# Reading the binding site of a metal-dependent transcriptional regulator

A loop phenylalanine, next to an isoleucine and an aspartate, marks this site on a metal-dependent transcriptional regulator from Nitrososphaerota. Neighbouring helices add aromatic, aliphatic and charged side chains. The binder is a helical minibinder of 72 residues.

Target: MPNIFVSRNLSKVESCYLKRIYTSVFEDGRQITSGDLARIFNVRTSSAIDVLKKLERKRYVKKERYGYVTLTRVGYNVAVELLHAHRVFEVFFVKNLGMSFSEACRAADDVDHIFDREVVARLCVYLKKPERCCHDRIIIHKGCGAKGR

Starting binder: HESGKEFAEGLSEEEKEELKEFLEFFVRITRLAIKKVKKKIKRGEDPEELERKLEVLKKMYKILMAILKALD

Predicted complex (target, then binder):
Amino acid sequence: MPNIFVSRNLSKVESCYLKRIYTSVFEDGRQITSGDLARIFNVRTSSAIDVLKKLERKRYVKKERYGYVTLTRVGYNVAVELLHAHRVFEVFFVKNLGMSFSEACRAADDVDHIFDREVVARLCVYLKKPERCCHDRIIIHKGCGAKGR
Amino acid sequence: HESGKEFAEGLSEEEKEELKEFLEFFVRITRLAIKKVKKKIKRGEDPEELERKLEVLKKMYKILMAILKALD
């Protein structure tokens, strides 16, 4: 029997930071600082720094020159998994629950770090492996285990 | 939940069956996740974050059950 897990040792806040660093740096090709993250999440810079220190201790993020942050190799893989879950849940919430795009995004932030990859893969198969989320971002299906039917 | 009921009214019988099968699985998984989170809380693990997750899971469970009921 596969183990049903609360996902990796990540809080909602930590998960949101990993996803935003990924989308900014690797999808949008932008550099991002702790100050940028504080502005994005509407928190004090000290709060953003505290979250980044937790993620650095977990070896998910690393610092670069001029206060820029990026993902380690492990953090990159975790962010890809989180975005896969997030975007698949967004599609489910919009299509099957009738949520608006903004409602679905907020709901997906609440759940994308809770269920492990196997659970998300079953949702992905049910949705027939959607190629793009409701915000027209690509859904990466690498390693999700879905066979697409 | 009333939004689940309105959504279900627009589905073919085949689409309803596919959704029902997935929702039955997801309800089971959500129930197990709730049980696991409750055990972690009893062990004294990060209670603020785990209580938040528990609240989210309980809300998810209620929504999923409402949609399942609407499919009957």
């Amino acid at each position: 029997m596969p183990n049903i897990f609360v996902s990796r040792n990540l809080s909602k806040v930590e998960s949101c930071y990993l996803k935003r660093i990924y989308t900014s740096v690797f999808e949008d090709g932008r550099q991002i600082t702790s100050g940028d993250l504080a502005r994005i999440f509407n928190v004090r810079t000290s709060s953003a720094i505290d979250v980044l220190k937790k993620l650095e201790r977990k070896r998910y993020v690393k610092k670069e020159r001029y206060g820029y942050v990026t993902l380690t190799r492990v953090g990159y893989n975790v962010a890809v998994e989180l975005l896969h879950a997030h975007r698949v849940f967004e599609v489910f919430f919009v299509k099957n629950l009738g949520m608006s795009f903004s409602e679905a995004c907020r709901a997906a932030d609440d759940v994308d770090h809770i269920f492990d990859r196997e659970v998300v893969a079953r949702l992905c198969v049910y949705l027939k492996k959607p190629e793009r989320c409701c915000h027209d971002r690509i859904i990466i299906h690498k390693g999700c285990g879905a066979k697409g039917r | 939940h009333e939004s689940g009921k309105e959504f279900a009214e627009g589905l073919s019988e085949e689409e309803k069956e596919e959704l029902k099968e997935f929702l039955e699985f997801f309800v089971r998984i959500t129930r197990l996740a709730i049980k696991k989170v409750k055990k972690k809380i009893k062990r004294g693990e990060d209670p603020e974050e785990l209580e938040r997750k528990l609240e989210v899971l309980k809300k998810m469970y209620k929504i999923l059950m409402a949609i399942l009921k609407a499919l009957d």

All structures here are computed, and the binding outcomes are judged from them rather than measured. Each candidate is made from, and compared with, the best design so far, called the parent.

## L to Y at position 19, I to L at position 29, E to D at position 49

The binder's L19 rests on the target's Y126, I29 on its I4, F115 and V119, and E49 on its S11 and K12. Do these mutations favour or disfavour binding?

They strongly disfavour predicted binding, and the parent stays. No reliable pose emerges, so even these modest changes are costly together, though none can be singled out.

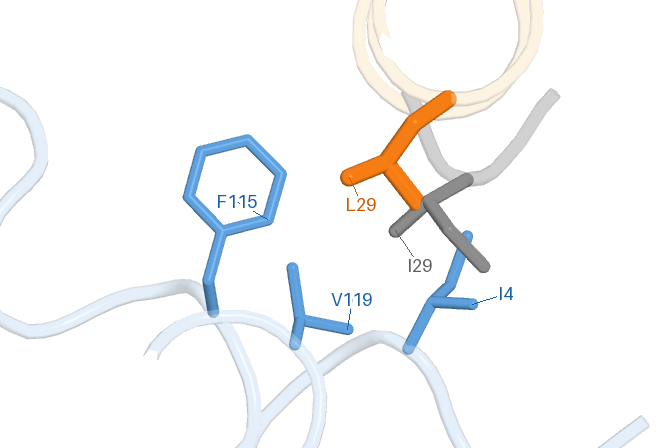
I to L at position 29 beside the target's I4, F115 and V119, with the old side chain gray, the new one orange and target residues blue. Dashes in these pictures mark polar contacts in a single prediction; the text follows the consensus of the predictions, so the two can differ.

## S to T at position 3

The binder's loop residue S3 grazes the target's L97. Is binding lower or higher after this mutation?

Neither; it is predicted to be essentially the same, and serine stays. Threonine packs against L97, but an extra methyl group here seems to add little.

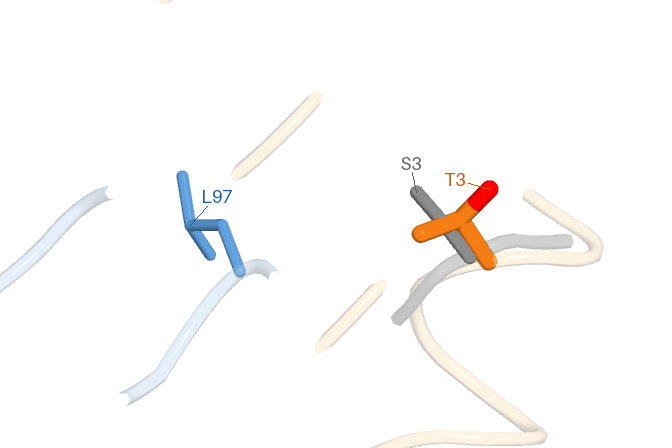
S to T at position 3, with the target's L97.

## F to R at position 22

F22, on the binder's second helix, lies against the target's F92, R122, L123 and Y126. How does arginine affect recognition?

Predicted recognition suffers badly, and the mutation is dropped. The complex has no dependable pose. A positive charge probably fits poorly among greasy side chains and beside R122.

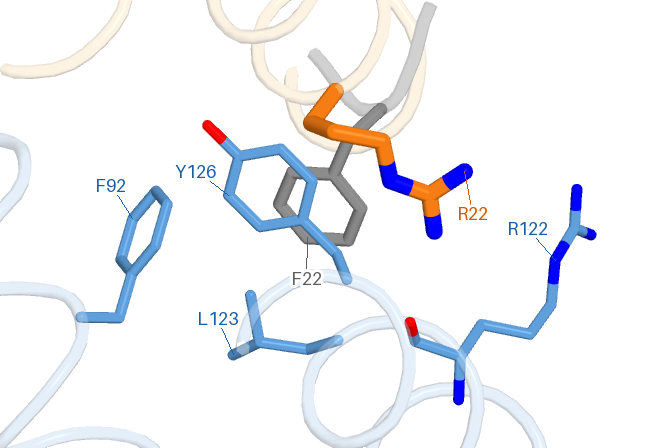
F to R at position 22, with the target's F92, R122, L123 and Y126.

## F to L at position 7, R to Q at position 52, M to L at position 60

The binder's F7 touches the target's K95 and N96, and M60 its F93 and V111. Binder R52 packs on target K12, forms a salt bridge with D110 and hydrogen-bonds to H113. Will the target be bound less tightly?

Yes, less tightly in the model, so the parent stays. L7 meets the target's N96 and L97, L60 meets its F115, and Q52 holds nothing steadily. Losing arginine's polar network is a plausible cause, but is not tested alone.

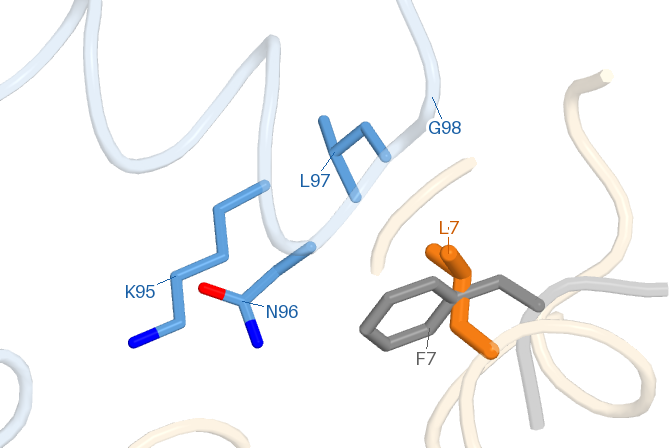
F to L at position 7, with the target's K95, N96, L97 and G98.

## F to W at position 25

F25, on the binder's second helix, leans on the target's R122. What happens to binding with tryptophan here?

Predicted binding improves, and this candidate becomes the parent. W25 reaches the target's V119 as well as R122. The broader ring probably covers more nonpolar surface while still suiting an arginine neighbour.

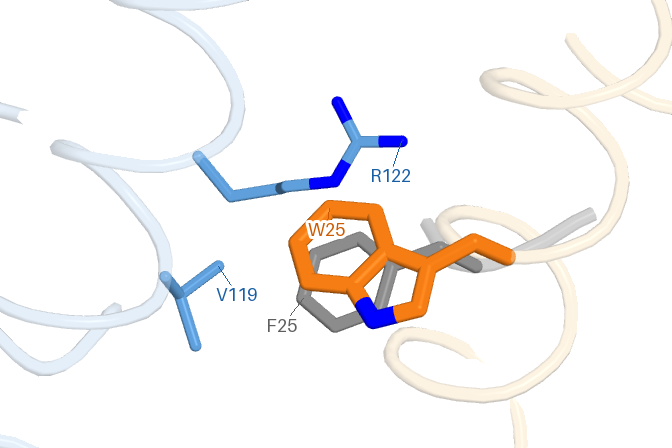
F to W at position 25, with the target's V119 and R122.

## E to F at position 18

The binder's E18, salt-bridged to the target's K128 in the starting design, now only brushes K128 and Y126. Does this candidate lose affinity?

Yes, much predicted affinity is lost, and glutamate stays. F18 does pack on Y126, so the contacts do not explain the drop. Perhaps this position at the rim prefers a charged side chain.

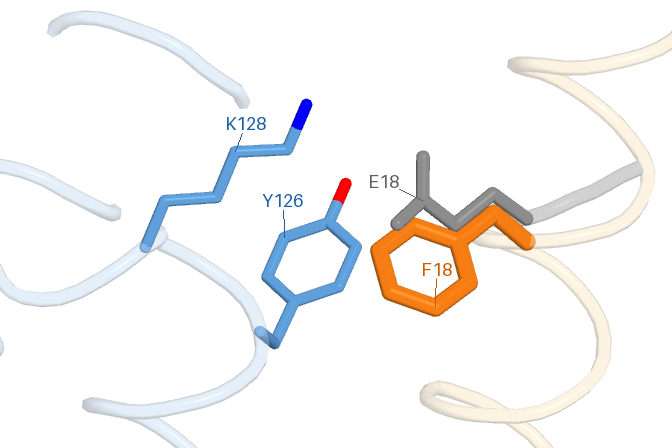
E to F at position 18, with the target's Y126 and K128.

## A to Y at position 33

A33, further along the binder's second helix, touches the target's F5. Does tyrosine favour or disfavour binding?

It favours predicted binding and is carried forward. Y33 packs against the target's I114, F115 and V119 and hydrogen-bonds to D116, including its backbone, while the binder gives up contacts with F5. Tyrosine seems to suit both characters of this loop, offering a ring to the greasy residues and a hydroxyl to the aspartate.

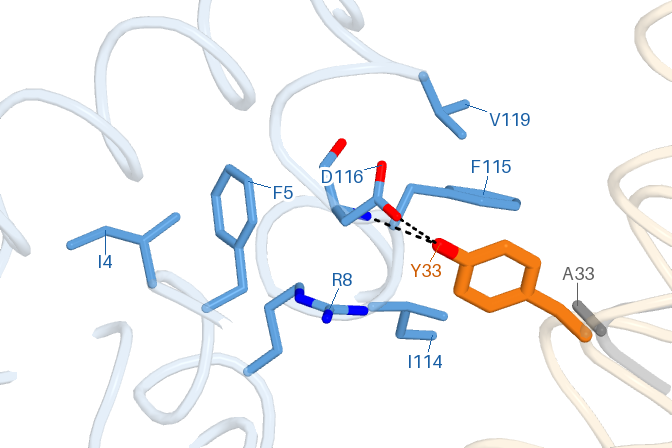
A to Y at position 33, with the target's I4, F5, R8, I114, F115, D116 and V119.

## E to I at position 18, L to S at position 23, V to L at position 56

The binder's E18 and L23 skim the target's Y126 and F92 respectively, while V56 sits against its D110, V111 and I114. Is binding lower or higher afterwards?

It is predicted to be much lower, and the parent stays. I18 packs on Y126, S23 has no lasting contact, and L56 loses V111. The binder's R52 also lets go of the target's K12 and H113. Leucine may crowd R52, though any of the mutations could contribute.

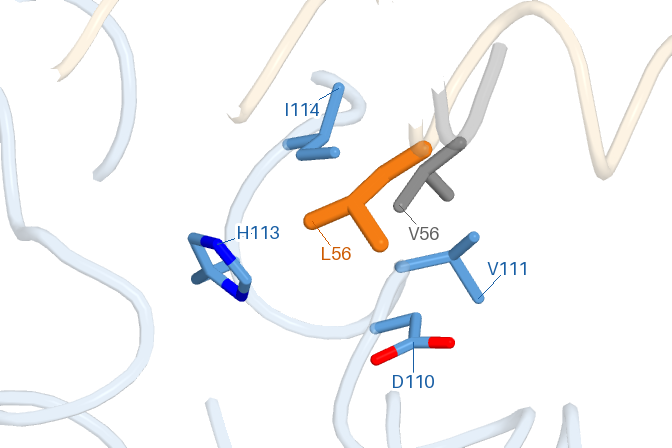
V to L at position 56, with the target's D110, V111, H113 and I114.

## W to R at position 25

The binder's W25 covers the target's V119 and R122. What is the effect of arginine on recognition?

Modelled recognition suffers greatly, so tryptophan stays. R25 loses that packing and puts a positive charge near R122. Repulsion and the missing ring probably both matter.

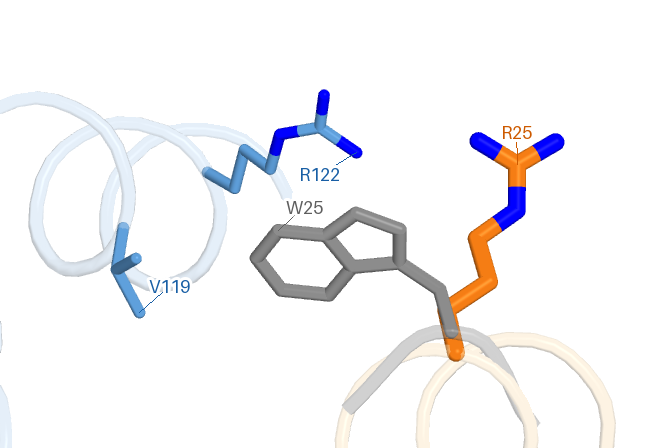
W to R at position 25, with the target's V119 and R122.

## K to R at position 53

K53, on the binder's third helix, hydrogen-bonds to the target's backbone at R8 and L10 and packs on I114. Will the target be bound less tightly?

No, about equally tightly by prediction, and lysine stays. R53 keeps L10 and I114 but loses the R8 bond, while the binder's E49 gains a hydrogen bond to the target's H113. Either long, positive side chain appears to serve.

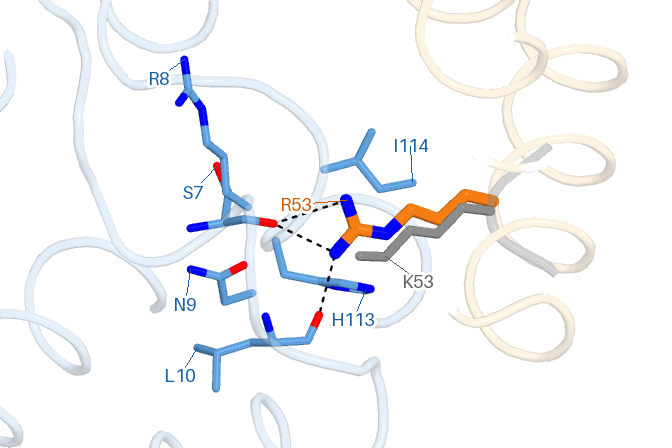
K to R at position 53, with the target's S7, R8, N9, L10, H113 and I114.

## F to Q at position 7, F to Y at position 26, Y to H at position 33

The binder's F7 contacts the target's K95 and N96, F26 its F89, F92 and F115, and Y33 its I114, F115, D116 and V119. What happens to binding?

Predicted binding deteriorates sharply, and the parent stays. The binder adopts a different pose: Q7 has no steady partner, H33 touches the target's I4, and Y26 leaves F89 and F92, hydrogen-bonding to D116 and the I4 backbone. Making these positions more polar together may undo the packing that orients the binder.

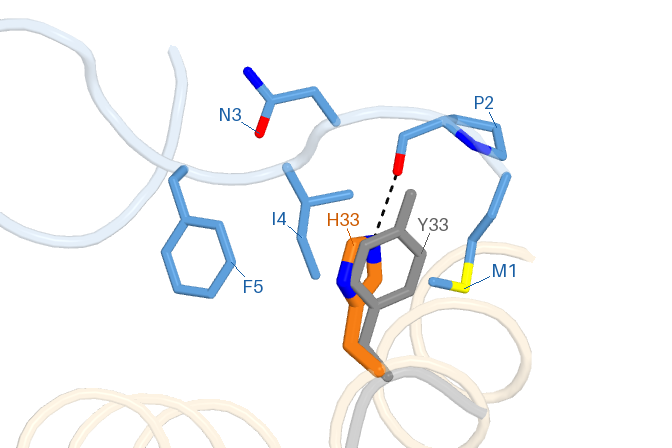
Y to H at position 33, with the old binder laid onto the new pose and the target's M1, P2, N3, I4 and F5 drawn.

## L to P at position 57

L57, within the binder's third helix, packs against the target's F115 and I114. Does the proline candidate lose affinity?

Yes, a great deal of computed affinity is lost, and leucine stays. P57 only grazes the target's V111, the pose shifts, and the binder's Y33 loses its bonds to D116. Proline lacks a backbone amide hydrogen, so it probably distorts the helix besides removing packing.

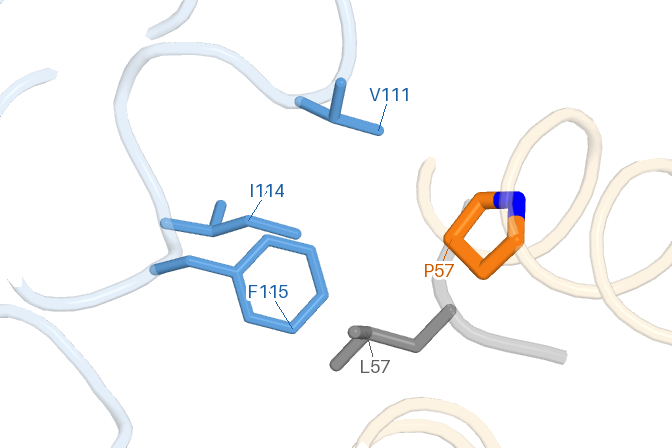
L to P at position 57, with the target's V111, I114 and F115.

## S to P at position 3, E to N at position 9, L to F at position 19

The binder's S3 brushes the target's G98, E9 has no regular partner, and L19 rests on the target's Y126. Do these mutations favour or disfavour binding?

They favour predicted binding, and all three enter the parent. P3 skims the target's L97, N9 remains unengaged, and F19 touches the target's N96 as well as Y126. The ring's wider reach is a plausible reason, but its share cannot be separated from the others.

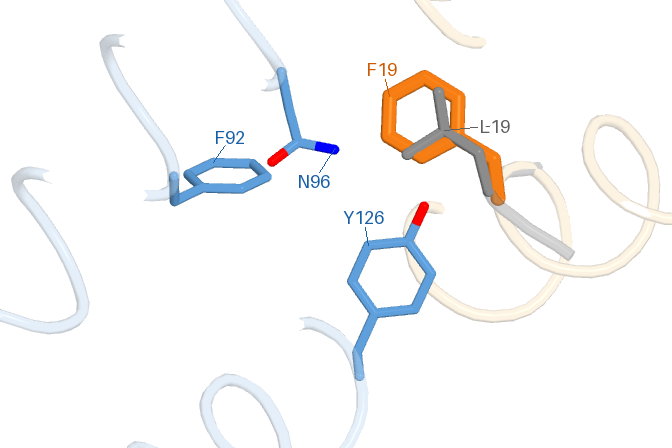
L to F at position 19, with the target's F92, N96 and Y126.

## F to Y at position 22

The binder's F22 now packs among the target's F92, L123 and Y126. Is binding lower or higher with tyrosine?

Lower, according to the prediction, and phenylalanine stays. Y22 keeps L123 and Y126 but loses F92. This patch seems to dislike polarity, with a hydroxyl costing less than arginine's full charge.

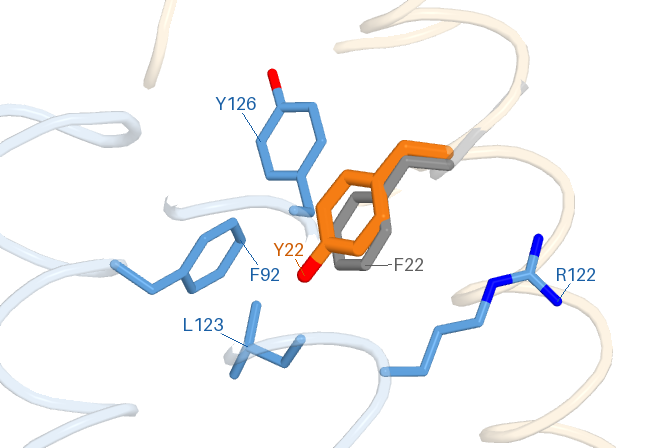
F to Y at position 22, with the target's F92, R122, L123 and Y126.

## F to L at position 19, I to Q at position 29, M to K at position 60

The binder's F19 touches the target's N96 and Y126, I29 its F115 and V119, and M60 its F93 and F115. How do these mutations affect recognition?

Predicted recognition suffers severely, and the parent stays. No trustworthy pose is found. Earlier parents tolerate L19, so suspicion falls on the polar glutamine and charged lysine, both replacing residues that lie on hydrophobic surface.

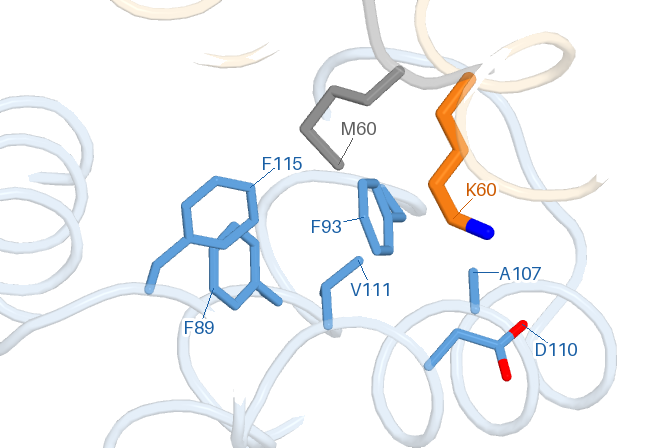
M to K at position 60, with the target's F89, F93, A107, D110, V111 and F115.

## P to L at position 3, E to R at position 49, L to A at position 64

The binder's P3 and L64 lightly touch the target's L97 and F92 respectively. Binder E49 packs on target S11 and hydrogen-bonds to the K12 backbone. Will the target be bound less tightly?

Yes, it is expected to be bound less tightly, and the parent stays. L3 packs on the target's L97 and M99, A64 has no steady contact, and R49 touches the target's N9 and S11 but loses the K12 bond. Reversing the charge beside that lysine may hurt, as may shrinking position 64.

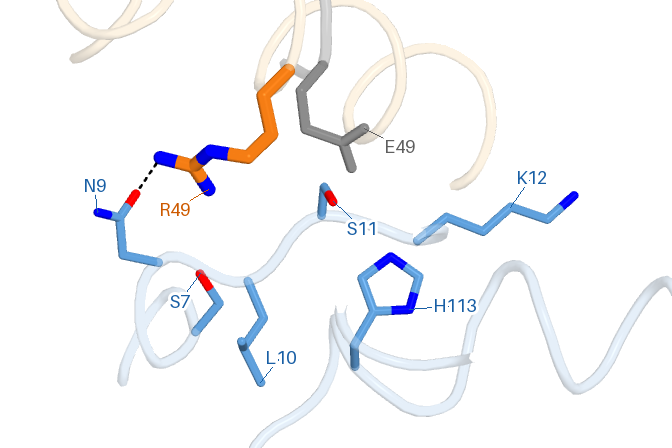
E to R at position 49, with the target's S7, N9, L10, S11, K12 and H113.

## The final design

The best design overall carries P3, N9, F19, W25 and Y33. Its interface is confidently modelled, and its predicted binding is far better than the starting binder's.

Final binder: HEPGKEFANGLSEEEKEEFKEFLEWFVRITRLYIKKVKKKIKRGEDPEELERKLEVLKKMYKILMAILKALD

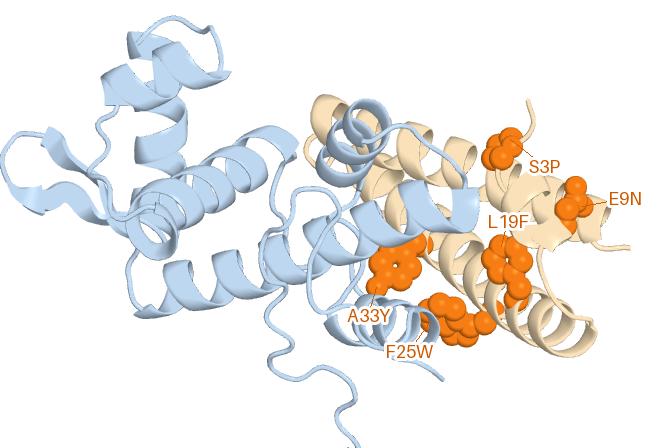
The whole final complex, with the target pale blue, the binder pale orange and side chains that differ from the start as orange spheres.

## What this target wants

The predictions favour an aromatic face on the binder's second helix: phenylalanine at 22 against the target's F92, L123 and Y126, tryptophan at 25 over its V119 and R122, and tyrosine at 33 reaching its D116. Phenylalanine at 19 also fits, though it arrives with other mutations.

Binder F26, I29, L57 and M60 surround the target's F115 with nonpolar side chains, and V56 packs beside them. Binder E49, R52 and K53 supply polar contacts to the target's K12, D110, H113 and L10, with arginine about as good at 53. Of these positions, only 53 and 57 are tested alone.

The predictions disfavour arginine at 22 or 25, tyrosine at 22, proline at 57 and phenylalanine in place of glutamate at 18. More tentatively, they warn against polar residues facing F115 and against removing the arginine at 52.